# Nanobody substitutions against a bacterial toxin

The target is a bacterial toxin.

Target sequence: MKFEYDQAKSEANVVKHGISLEEAKVLWSMPESVEIKARSIGEERLMIINRLEGKFYSCVFTRRGEAVRLISFRRSRKYEEELFYGKIRKSQIH

Starting nanobody, numbered sequentially along the chain: QVQLVESGGGLVQVGGSLRLSCVVSGSISSNFIMGWYRQAPGKRREMVADIFYNGSTDYAGSVKGRFTISRDNAKKTSYLQMNNVKPEDTGVYYCRLLYLRSYWGQGTQVTVSS

This is the structural model for those sequences.
């Protein structure tokens, strides 16, 4: 799987959130990450959510052909954590 | 504390083979991405290969078809099998572990001689 991102945006992400876009790749190495549609204008955006070191993180991304383009990576907001738990709880009903 | 220890570097003939190993020790989740980067004198450090916990891989175009990355999740070890080596493969090879931050090994020298 190929990943891409704008280096300037990755630097901006470090300034804003304390972590780079490179680190977001780990969410694709985790089991049971949750993907949802993210708010977008124009190109459709997705969000992947999971726990890393006991804390929730969210990455906004889009798909570009065979590549994943990383847009932002930060600590999850409360409603994003709730969506993660809602998806996991739903899958366990069976 | 997370520590990465590379081994297997050394001198290899053009067209020959070499296998690098990287062992991760310390308290960390096993879901990390493992990778190999290299740096030749006067050049920037460049990605060689990455491997995800599920075994998915990515390679630099210059090594695709010649190098193979693999991992043993139980041993927290990655391997870089270098086949048909070329002079341009000479450099210091760094193991990288990616989780919430990058962790780097000290590097191991690979020298391709003609």
């Amino acid at each position: 799987m190929k990943f891409e991102y704008d280096q300037a945006k990755s630097e901006a992400n470090v300034v804003k959130h304390g972590i780079s876009l490179e680190e977001a790749k780990v969410l694709w190495s985790m089991p049971e990450s949750v993907e949802i549609k993210a708010r977008s204008i124009g190109e459709e955006r997705l969000m992947i959510i999971n726990r890393l070191e006991g804390k929730f993180y969210s990455c906004v991304f889009t798909r570009r052909g065979e590549a994943v383009r990383l847009i932002s990576f930060r600590r999850s907001r409360k409603y994003e954590e709730e969506l993660f738990y809602g998806k996991i709880r739903k899958s366990q009903i069976h | 504390q997370v520590q990465l220890v590379e081994s297997g570097g050394g001198l290899v003939q053009v067209g020959g083979s070499l296998r690098l190993s990287c062992v991760v020790s310390g308290s960390i989740s096993s879901n990390f991405i493992m990778g190999w980067y290299r740096q030749a004198p006067g050049k920037r450090r460049e990605m060689v290969a990455d491997i995800f916990y599920n075994g998915s891989t990515d390679y630099a175009g210059s090594v695709k078809g010649r190098f193979t990355i693999s991992r043993d999740n139980a041993k927290k070890t990655s391997y870089l099998q270098m086949n048909n080596v070329k002079p341009e493969d000479t450099g210091v090879y760094y193991c990288r572990l990616l989780y919430l931050r990058s962790y780097w090994g000290q590097g191991t020298q690979v020298t391709v001689s003609s």

All structures and binding effects here are model predictions, not experimental findings.

## The loops around the target's Val26

Problem: The nanobody's CDR3 Tyr99 rests on target Val26, Leu52 and Glu53, hydrogen-bonding to the Glu53 backbone. If only predicted gains count, does Y99N qualify?

Solution: It doesn't; predicted binding is flat, and the parent stays. Asn99 loses the packing but hydrogen-bonds to target Glu53, which may compensate.

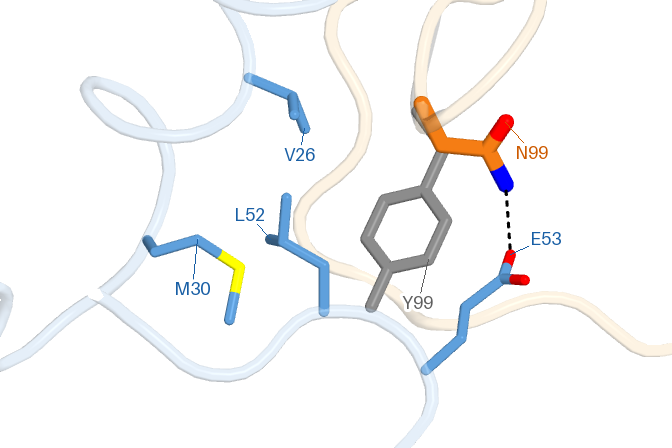
Y99N beside target Val26, Met30, Leu52 and Glu53, with the old side chain gray, the new one orange and target residues blue. Here and below, any dashes link polar atoms that lie close in one sampled model; the text follows the consensus of the predictions, so the two can differ.

Problem: The binder's CDR1 Ile33 lies against target Lys25, Val26 and Ser29, while its CDR2 Asp58 forms a salt bridge with target Lys2. Is I33Y/D58V neutral in the model?

Solution: No, it is predicted to be very detrimental, with no reliable bound arrangement. Tyrosine may crowd the target helix and valine cannot form the salt bridge, but their effects cannot be separated.

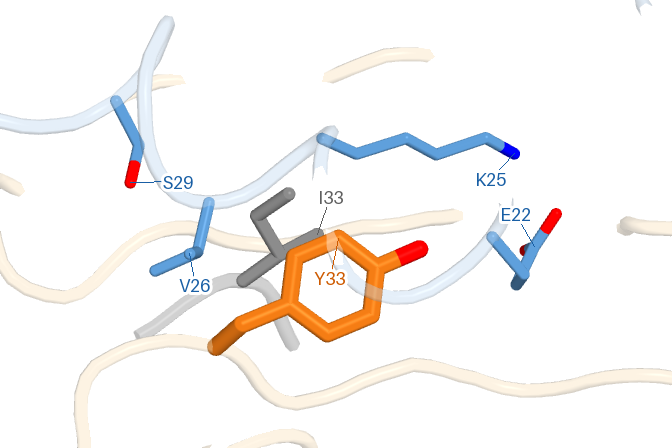
I33Y with target Glu22, Lys25, Val26 and Ser29.

Problem: The binder's Asn31 touches target Met30 and makes a backbone hydrogen bond to target Ser29, next to where binder Ile33 meets the helix. Is N31H/I33V likely to make it stickier?

Solution: Yes, it is predicted to be stickier, and it becomes the parent. His31 adds contact with target Pro31, while Val33 only grazes the helix. Binder Asp50 gains a salt bridge to target Lys25, and binder Asp58 reaches target Met1. The pair may let the nanobody settle more comfortably.

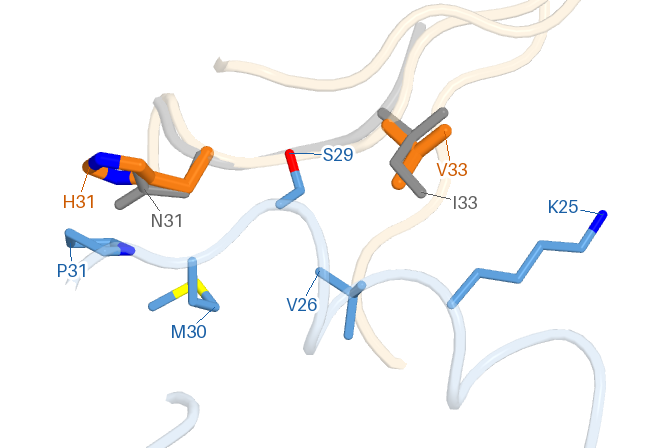
N31H/I33V with target Lys25, Val26, Ser29, Met30 and Pro31.

Problem: The backbone of binder Phe32 bonds to target Ser29, binder Tyr99 holds its original contacts, and binder Leu100 nestles against target Ile19, Leu52, Glu53 and Tyr57. How does predicted binding shift with F32W/Y99F/L100G?

Solution: It shifts far downward, and the model cannot place the nanobody with confidence. Glycine removes a hydrophobic anchor and tryptophan adds bulk; either could contribute.

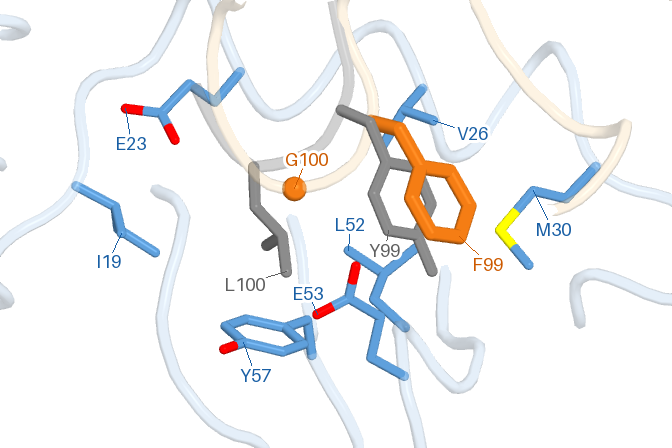
L100G and Y99F with target Ile19, Glu23, Val26, Met30, Leu52, Glu53 and Tyr57.

## Around the target's Ser29, Met30 and Pro31

Problem: Binder His31 covers target Met30 and Pro31, and binder Asp58 touches target Met1 and pairs with Lys2. Does H31L/D58W make a weaker binder in the model?

Solution: Yes, it is predicted to be much weaker. Leu31 keeps histidine's contacts. Trp58 lies on target Met1 and Lys2 without a salt bridge, and binder Tyr99 loses its hydrogen bond. The lost polar interactions may matter, though neither substitution is isolated.

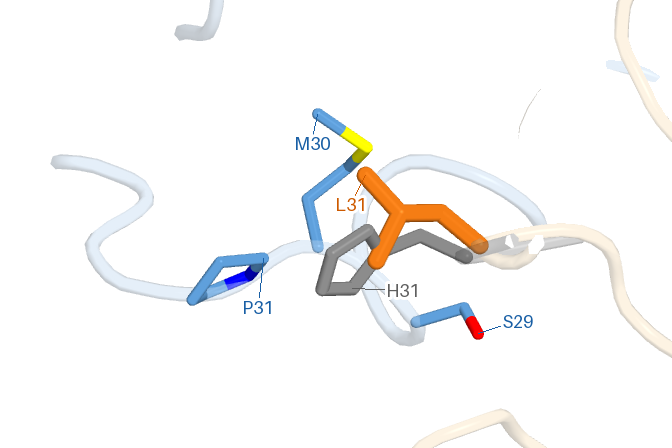
H31L with target Ser29, Met30 and Pro31.

Problem: Besides touching target Met30 and Pro31, binder His31 bonds through its backbone to target Ser29. Would the H31R variant be predicted to bind less well than the parent?

Solution: Yes, weaker binding is predicted. Arg31 makes the same contacts, so they do not explain the drop.

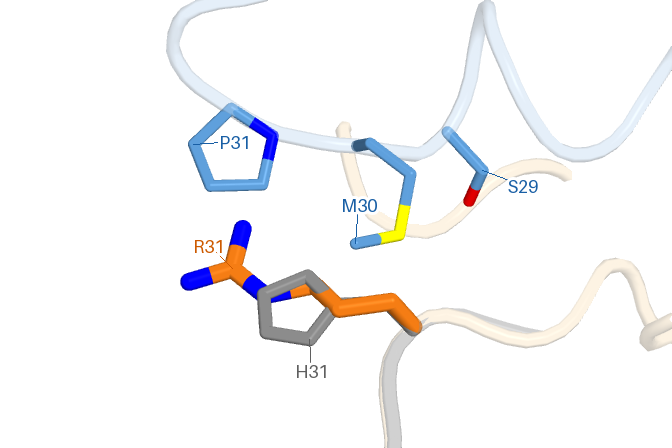
H31R with target Ser29, Met30 and Pro31.

Problem: Binder Phe32 contributes only its backbone hydrogen bond to target Ser29. Does F32A qualify as a predicted improvement?

Solution: It qualifies; predicted binding goes up, and this is the new parent. Ala32 hardly meets the target, but binder His31 now presses on target Ser29 and binder Val33 on target Val26. Removing the ring probably lets these neighbors sit closer.

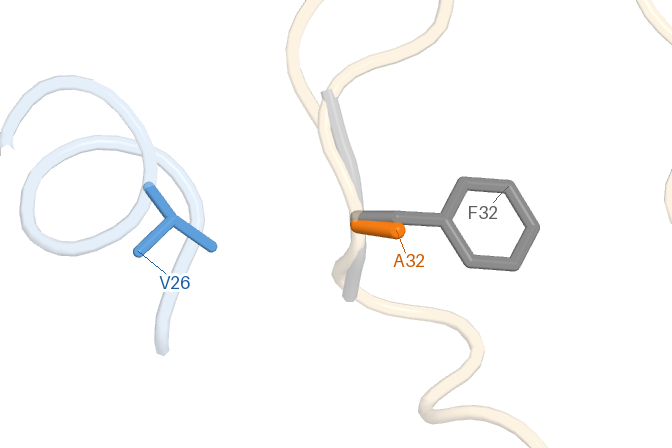
F32A with target Val26.

## Around the target's Glu22 and Lys25

Problem: The binder's CDR3 Leu98 leans on target Glu22, Glu23 and Lys25. Is L98P a neutral change in the model?

Solution: No, it is predicted to be detrimental. Pro98 loses target Lys25. Binder Ser102 gains hydrogen bonds to target Glu23, but the nanobody's backbone bonds to target Met1 and Lys2 disappear. Proline's rigidity may shift how the whole binder sits.

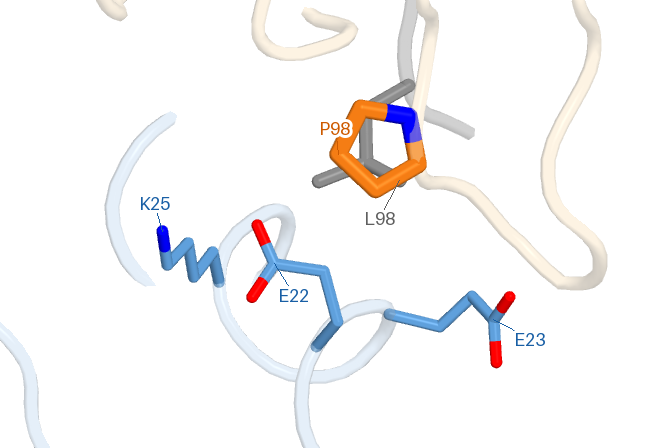
L98P with target Glu22, Glu23 and Lys25.

Problem: Binder Ser29 brushes target Met30, and binder Phe52 contacts target Phe3, Lys25, Trp28 and Ser29. Binder Arg96 pairs with target Glu22 but lies near the like-charged Lys25. Is S29D/F52L/R96H likely to be stickier?

Solution: Yes, the model favors it, and it becomes the parent. Asp29 settles on target Met30, Leu52 keeps target Trp28 and Ser29, and His96 makes no lasting contact. Binder Ser56 gains a hydrogen bond to the target's Met1 backbone. Relieved repulsion or a better fit could outweigh the lost salt bridge, but no single substitution can be credited.

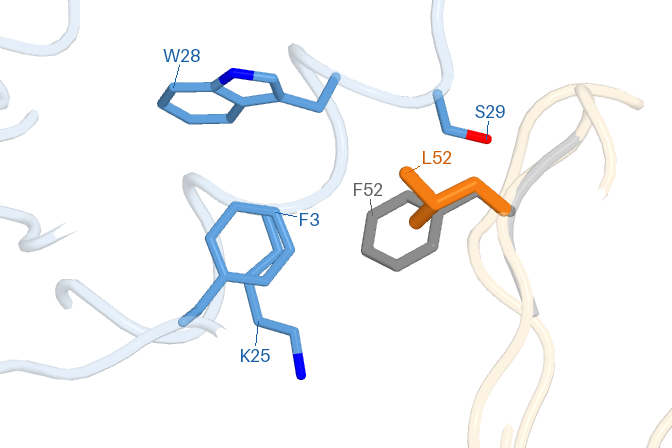
F52L with target Phe3, Lys25, Trp28 and Ser29.

## The target's Glu53 loop and N terminus

Problem: Binder Tyr99 still lies on target Val26, Leu52 and Glu53 and bonds to the Glu53 backbone. How does predicted binding shift, if at all, with Y99F?

Solution: It stays about level, so the parent is retained. Phe99 loses the hydrogen bond and adds contact with target Met30, which binder Asp29 releases. The hydroxyl appears dispensable.

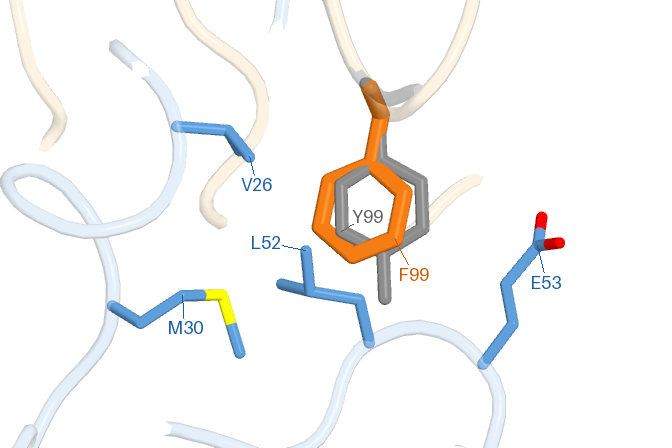
Y99F with target Val26, Met30, Leu52 and Glu53.

Problem: Binder Asp58 now rests against target Met1 and Lys2. Does D58F make a weaker binder in the model?

Solution: Yes, a far weaker one is predicted. Phe58 touches target Met1 and Phe3, while binder Ser56 and Thr57 lose their hydrogen bonds to Met1. The ring probably displaces the target's N terminus from CDR2.

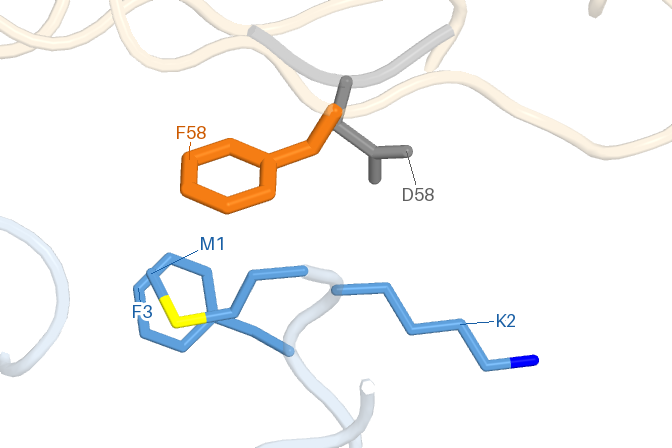
D58F with target Met1, Lys2 and Phe3.

Problem: Binder Tyr99 spans target Val26, Leu52 and Glu53. Is the Y99K variant expected to bind less well than the parent?

Solution: Yes, weaker binding is expected. Lys99 loses target Leu52 and the hydrogen bond, and binder Arg101 loses its salt bridge to target Glu53. Since uncharged asparagine and phenylalanine are tolerated, the added charge is a plausible cause.

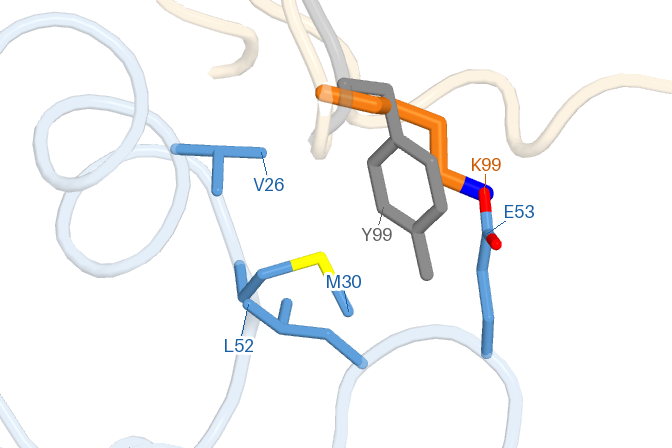
Y99K with target Val26, Met30, Leu52 and Glu53.

Problem: Binder Asp29 touches target Met30, binder Tyr53 lies on target Ser29 with a backbone hydrogen bond, and binder Tyr99 spans target Val26, Leu52 and Glu53. Does D29Y/Y53F/Y99F qualify as a predicted gain?

Solution: It doesn't; predicted binding goes down. Tyr29 trades target Met30 for contact and a hydrogen bond with Glu53, Phe53 keeps its contacts, and Phe99 behaves as before. Binder Val33 leaves target Val26. Y99F alone is neutral, which points to the other substitutions or the combination.

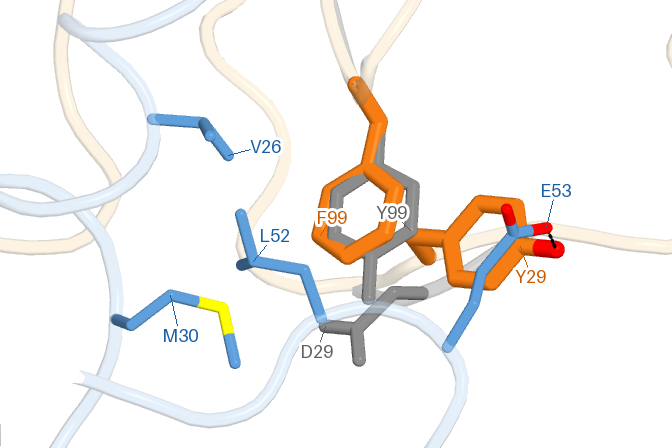
Y99F and D29Y with target Val26, Met30, Leu52 and Glu53.

## CDR2 and its neighboring loops

Problem: Binder Ala32 skims target Val26 and Ser29, and binder Leu52 sits on target Trp28 and Ser29. Is A32P/L52I neutral in the model?

Solution: No, it is predicted to be strongly detrimental. Pro32 makes a backbone hydrogen bond to target Ser29 and Ile52 keeps leucine's contacts, but binder Val33 loses target Val26. These small changes leave the size of the drop unexplained.

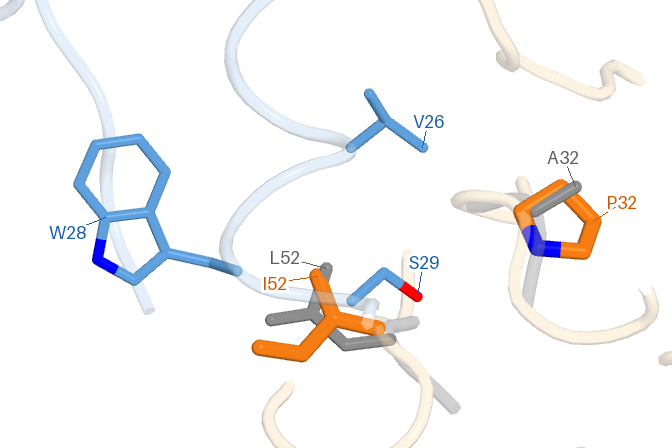
L52I and A32P with target Val26, Trp28 and Ser29.

Problem: Binder Asp58 meets target Met1 and Lys2; binder Leu98 meets target Glu22, Glu23 and Lys25; and binder Leu100 meets target Leu52, Glu53 and Tyr57. Is D58F/L98Q/L100M likely to be stickier?

Solution: No, it is predicted to be far less sticky, with no dependable placement. D58F alone causes a large predicted loss, so little can be concluded about the other two.

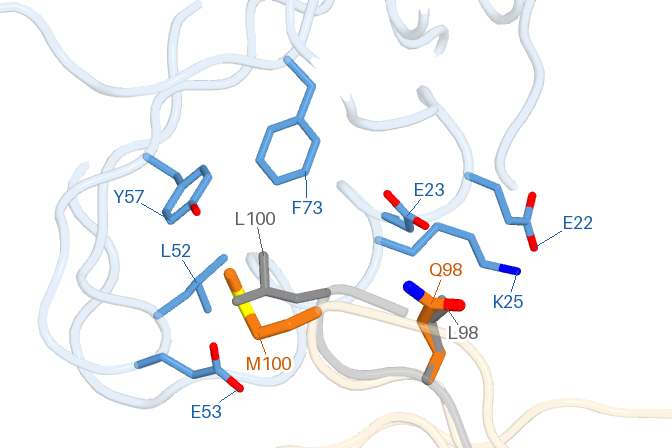
L98Q and L100M, laid onto the parent's pose, with target Glu22, Glu23, Lys25, Leu52, Glu53, Tyr57 and Phe73.

Problem: Binder Leu52 covers target Trp28 and Ser29. How does predicted binding shift with L52R?

Solution: It shifts downward. Arg52 keeps both contacts, reaches target Phe3 and bonds to the target's Met1 backbone. However, binder Ser56 loses its own bond to Met1, and binder Leu98 leaves target Glu22. The long, charged side chain seems to gain contacts at the expense of others.

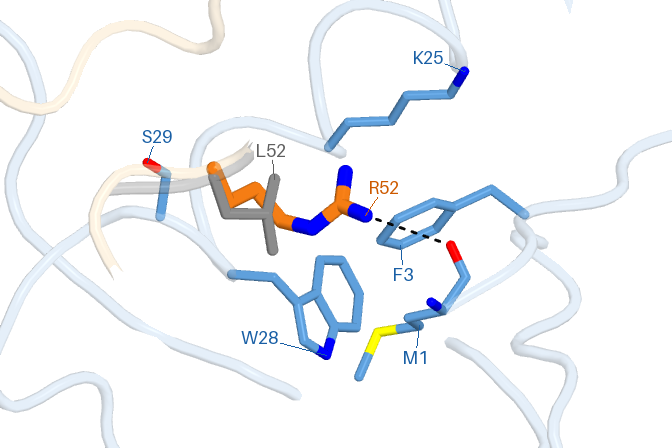
L52R with target Met1, Phe3, Lys25, Trp28 and Ser29.

Problem: Does L52S, at that same position over target Trp28 and Ser29, make a weaker binder in the model?

Solution: Yes, a weaker binder is predicted. Ser52 loses target Trp28, and binder Val33 and Leu98 each lose a helix contact, although binder Tyr59 gains a backbone bond to target Lys2. Serine is probably too small and polar to cover the tryptophan.

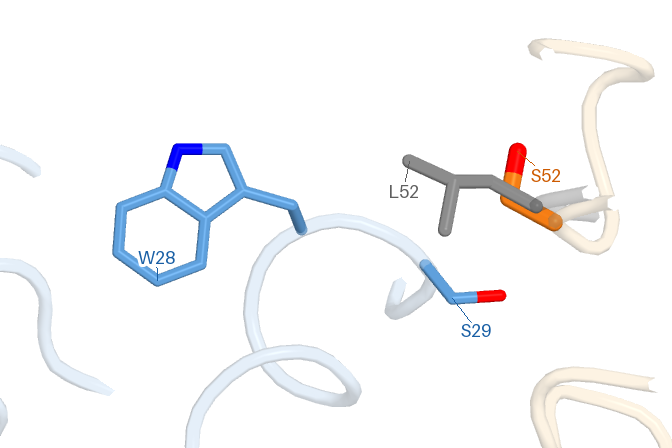
L52S with target Trp28 and Ser29.

Problem: Binder Tyr53 touches target Ser29 and bonds to it through the backbone, while binder Thr57 pairs backbone to backbone with target Met1. Would Y53H/T57A be predicted to bind less well?

Solution: No, comparable binding is predicted, and the parent stays. His53 and Ala57 preserve these contacts, probably because backbone hydrogen bonds depend little on the side chain.

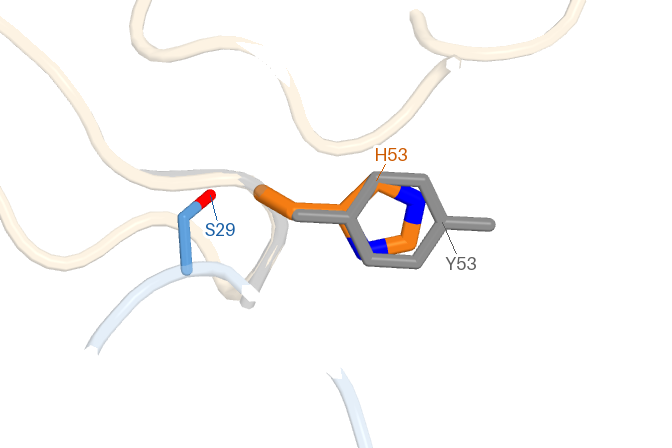
Y53H with target Ser29.

Problem: Binder Leu52 and Tyr53 both lie on target Ser29, with the leucine also reaching target Trp28. Does L52V/Y53R qualify as a predicted gain?

Solution: It doesn't; predicted binding falls sharply. Val52 loses target Trp28, Arg53 keeps only the backbone bond, and binder Asp50 ends up near the like-charged target Glu22. Thinner packing and repulsion may both contribute.

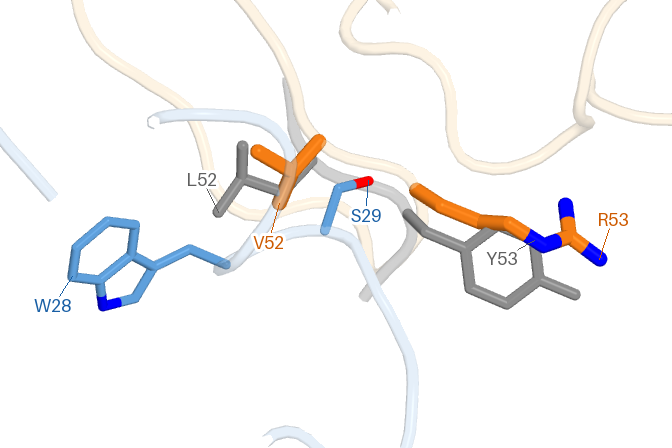
L52V/Y53R with target Trp28 and Ser29.

## What the predictions favor

The best design carries S29D/N31H/F32A/I33V/F52L/R96H. Its interface is modelled confidently, and it is predicted to bind far better than the starting nanobody.

Final sequence: QVQLVESGGGLVQVGGSLRLSCVVSGSIDSHAVMGWYRQAPGKRREMVADILYNGSTDYAGSVKGRFTISRDNAKKTSYLQMNNVKPEDTGVYYCHLLYLRSYWGQGTQVTVSS

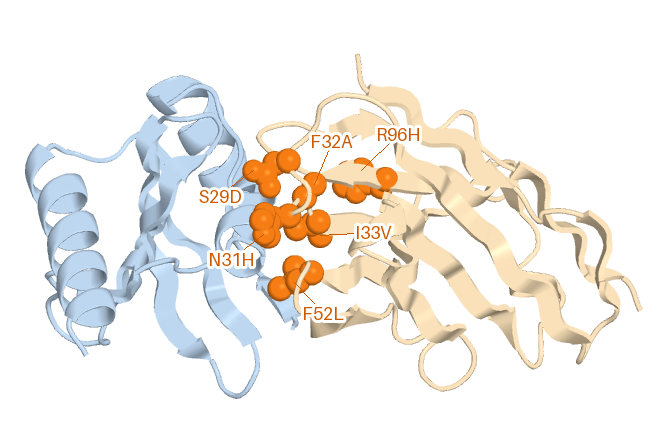
The final complex, with the target pale blue, the nanobody pale orange and the side chains that differ from the start as orange spheres.

Against the target helix bearing Val26 and Ser29, the predictions favor compact nanobody side chains: alanine at 32 and valine at 33, with histidine at 31 over target Met30 and Pro31. Binder position 52 does best with leucine against target Trp28. Position 53 accepts tyrosine or histidine beside target Ser29, and binder Asp50 balances target Lys25.

At the target's N terminus, the predictions favor keeping binder Asp58 and the hydrogen bonds from binder positions 56 and 57. In CDR3, the nanobody's Leu98 and Leu100 supply packing, its Arg101 pairs with target Glu53, and position 99 accepts tyrosine, phenylalanine or asparagine.

On the nanobody, the predictions argue against added positive charge at 31, 52 or 99, serine at 52, proline at 98, and hydrophobic replacements at 58, though only phenylalanine is tested there alone. A new contact appears to be worth little if it unseats those already in place.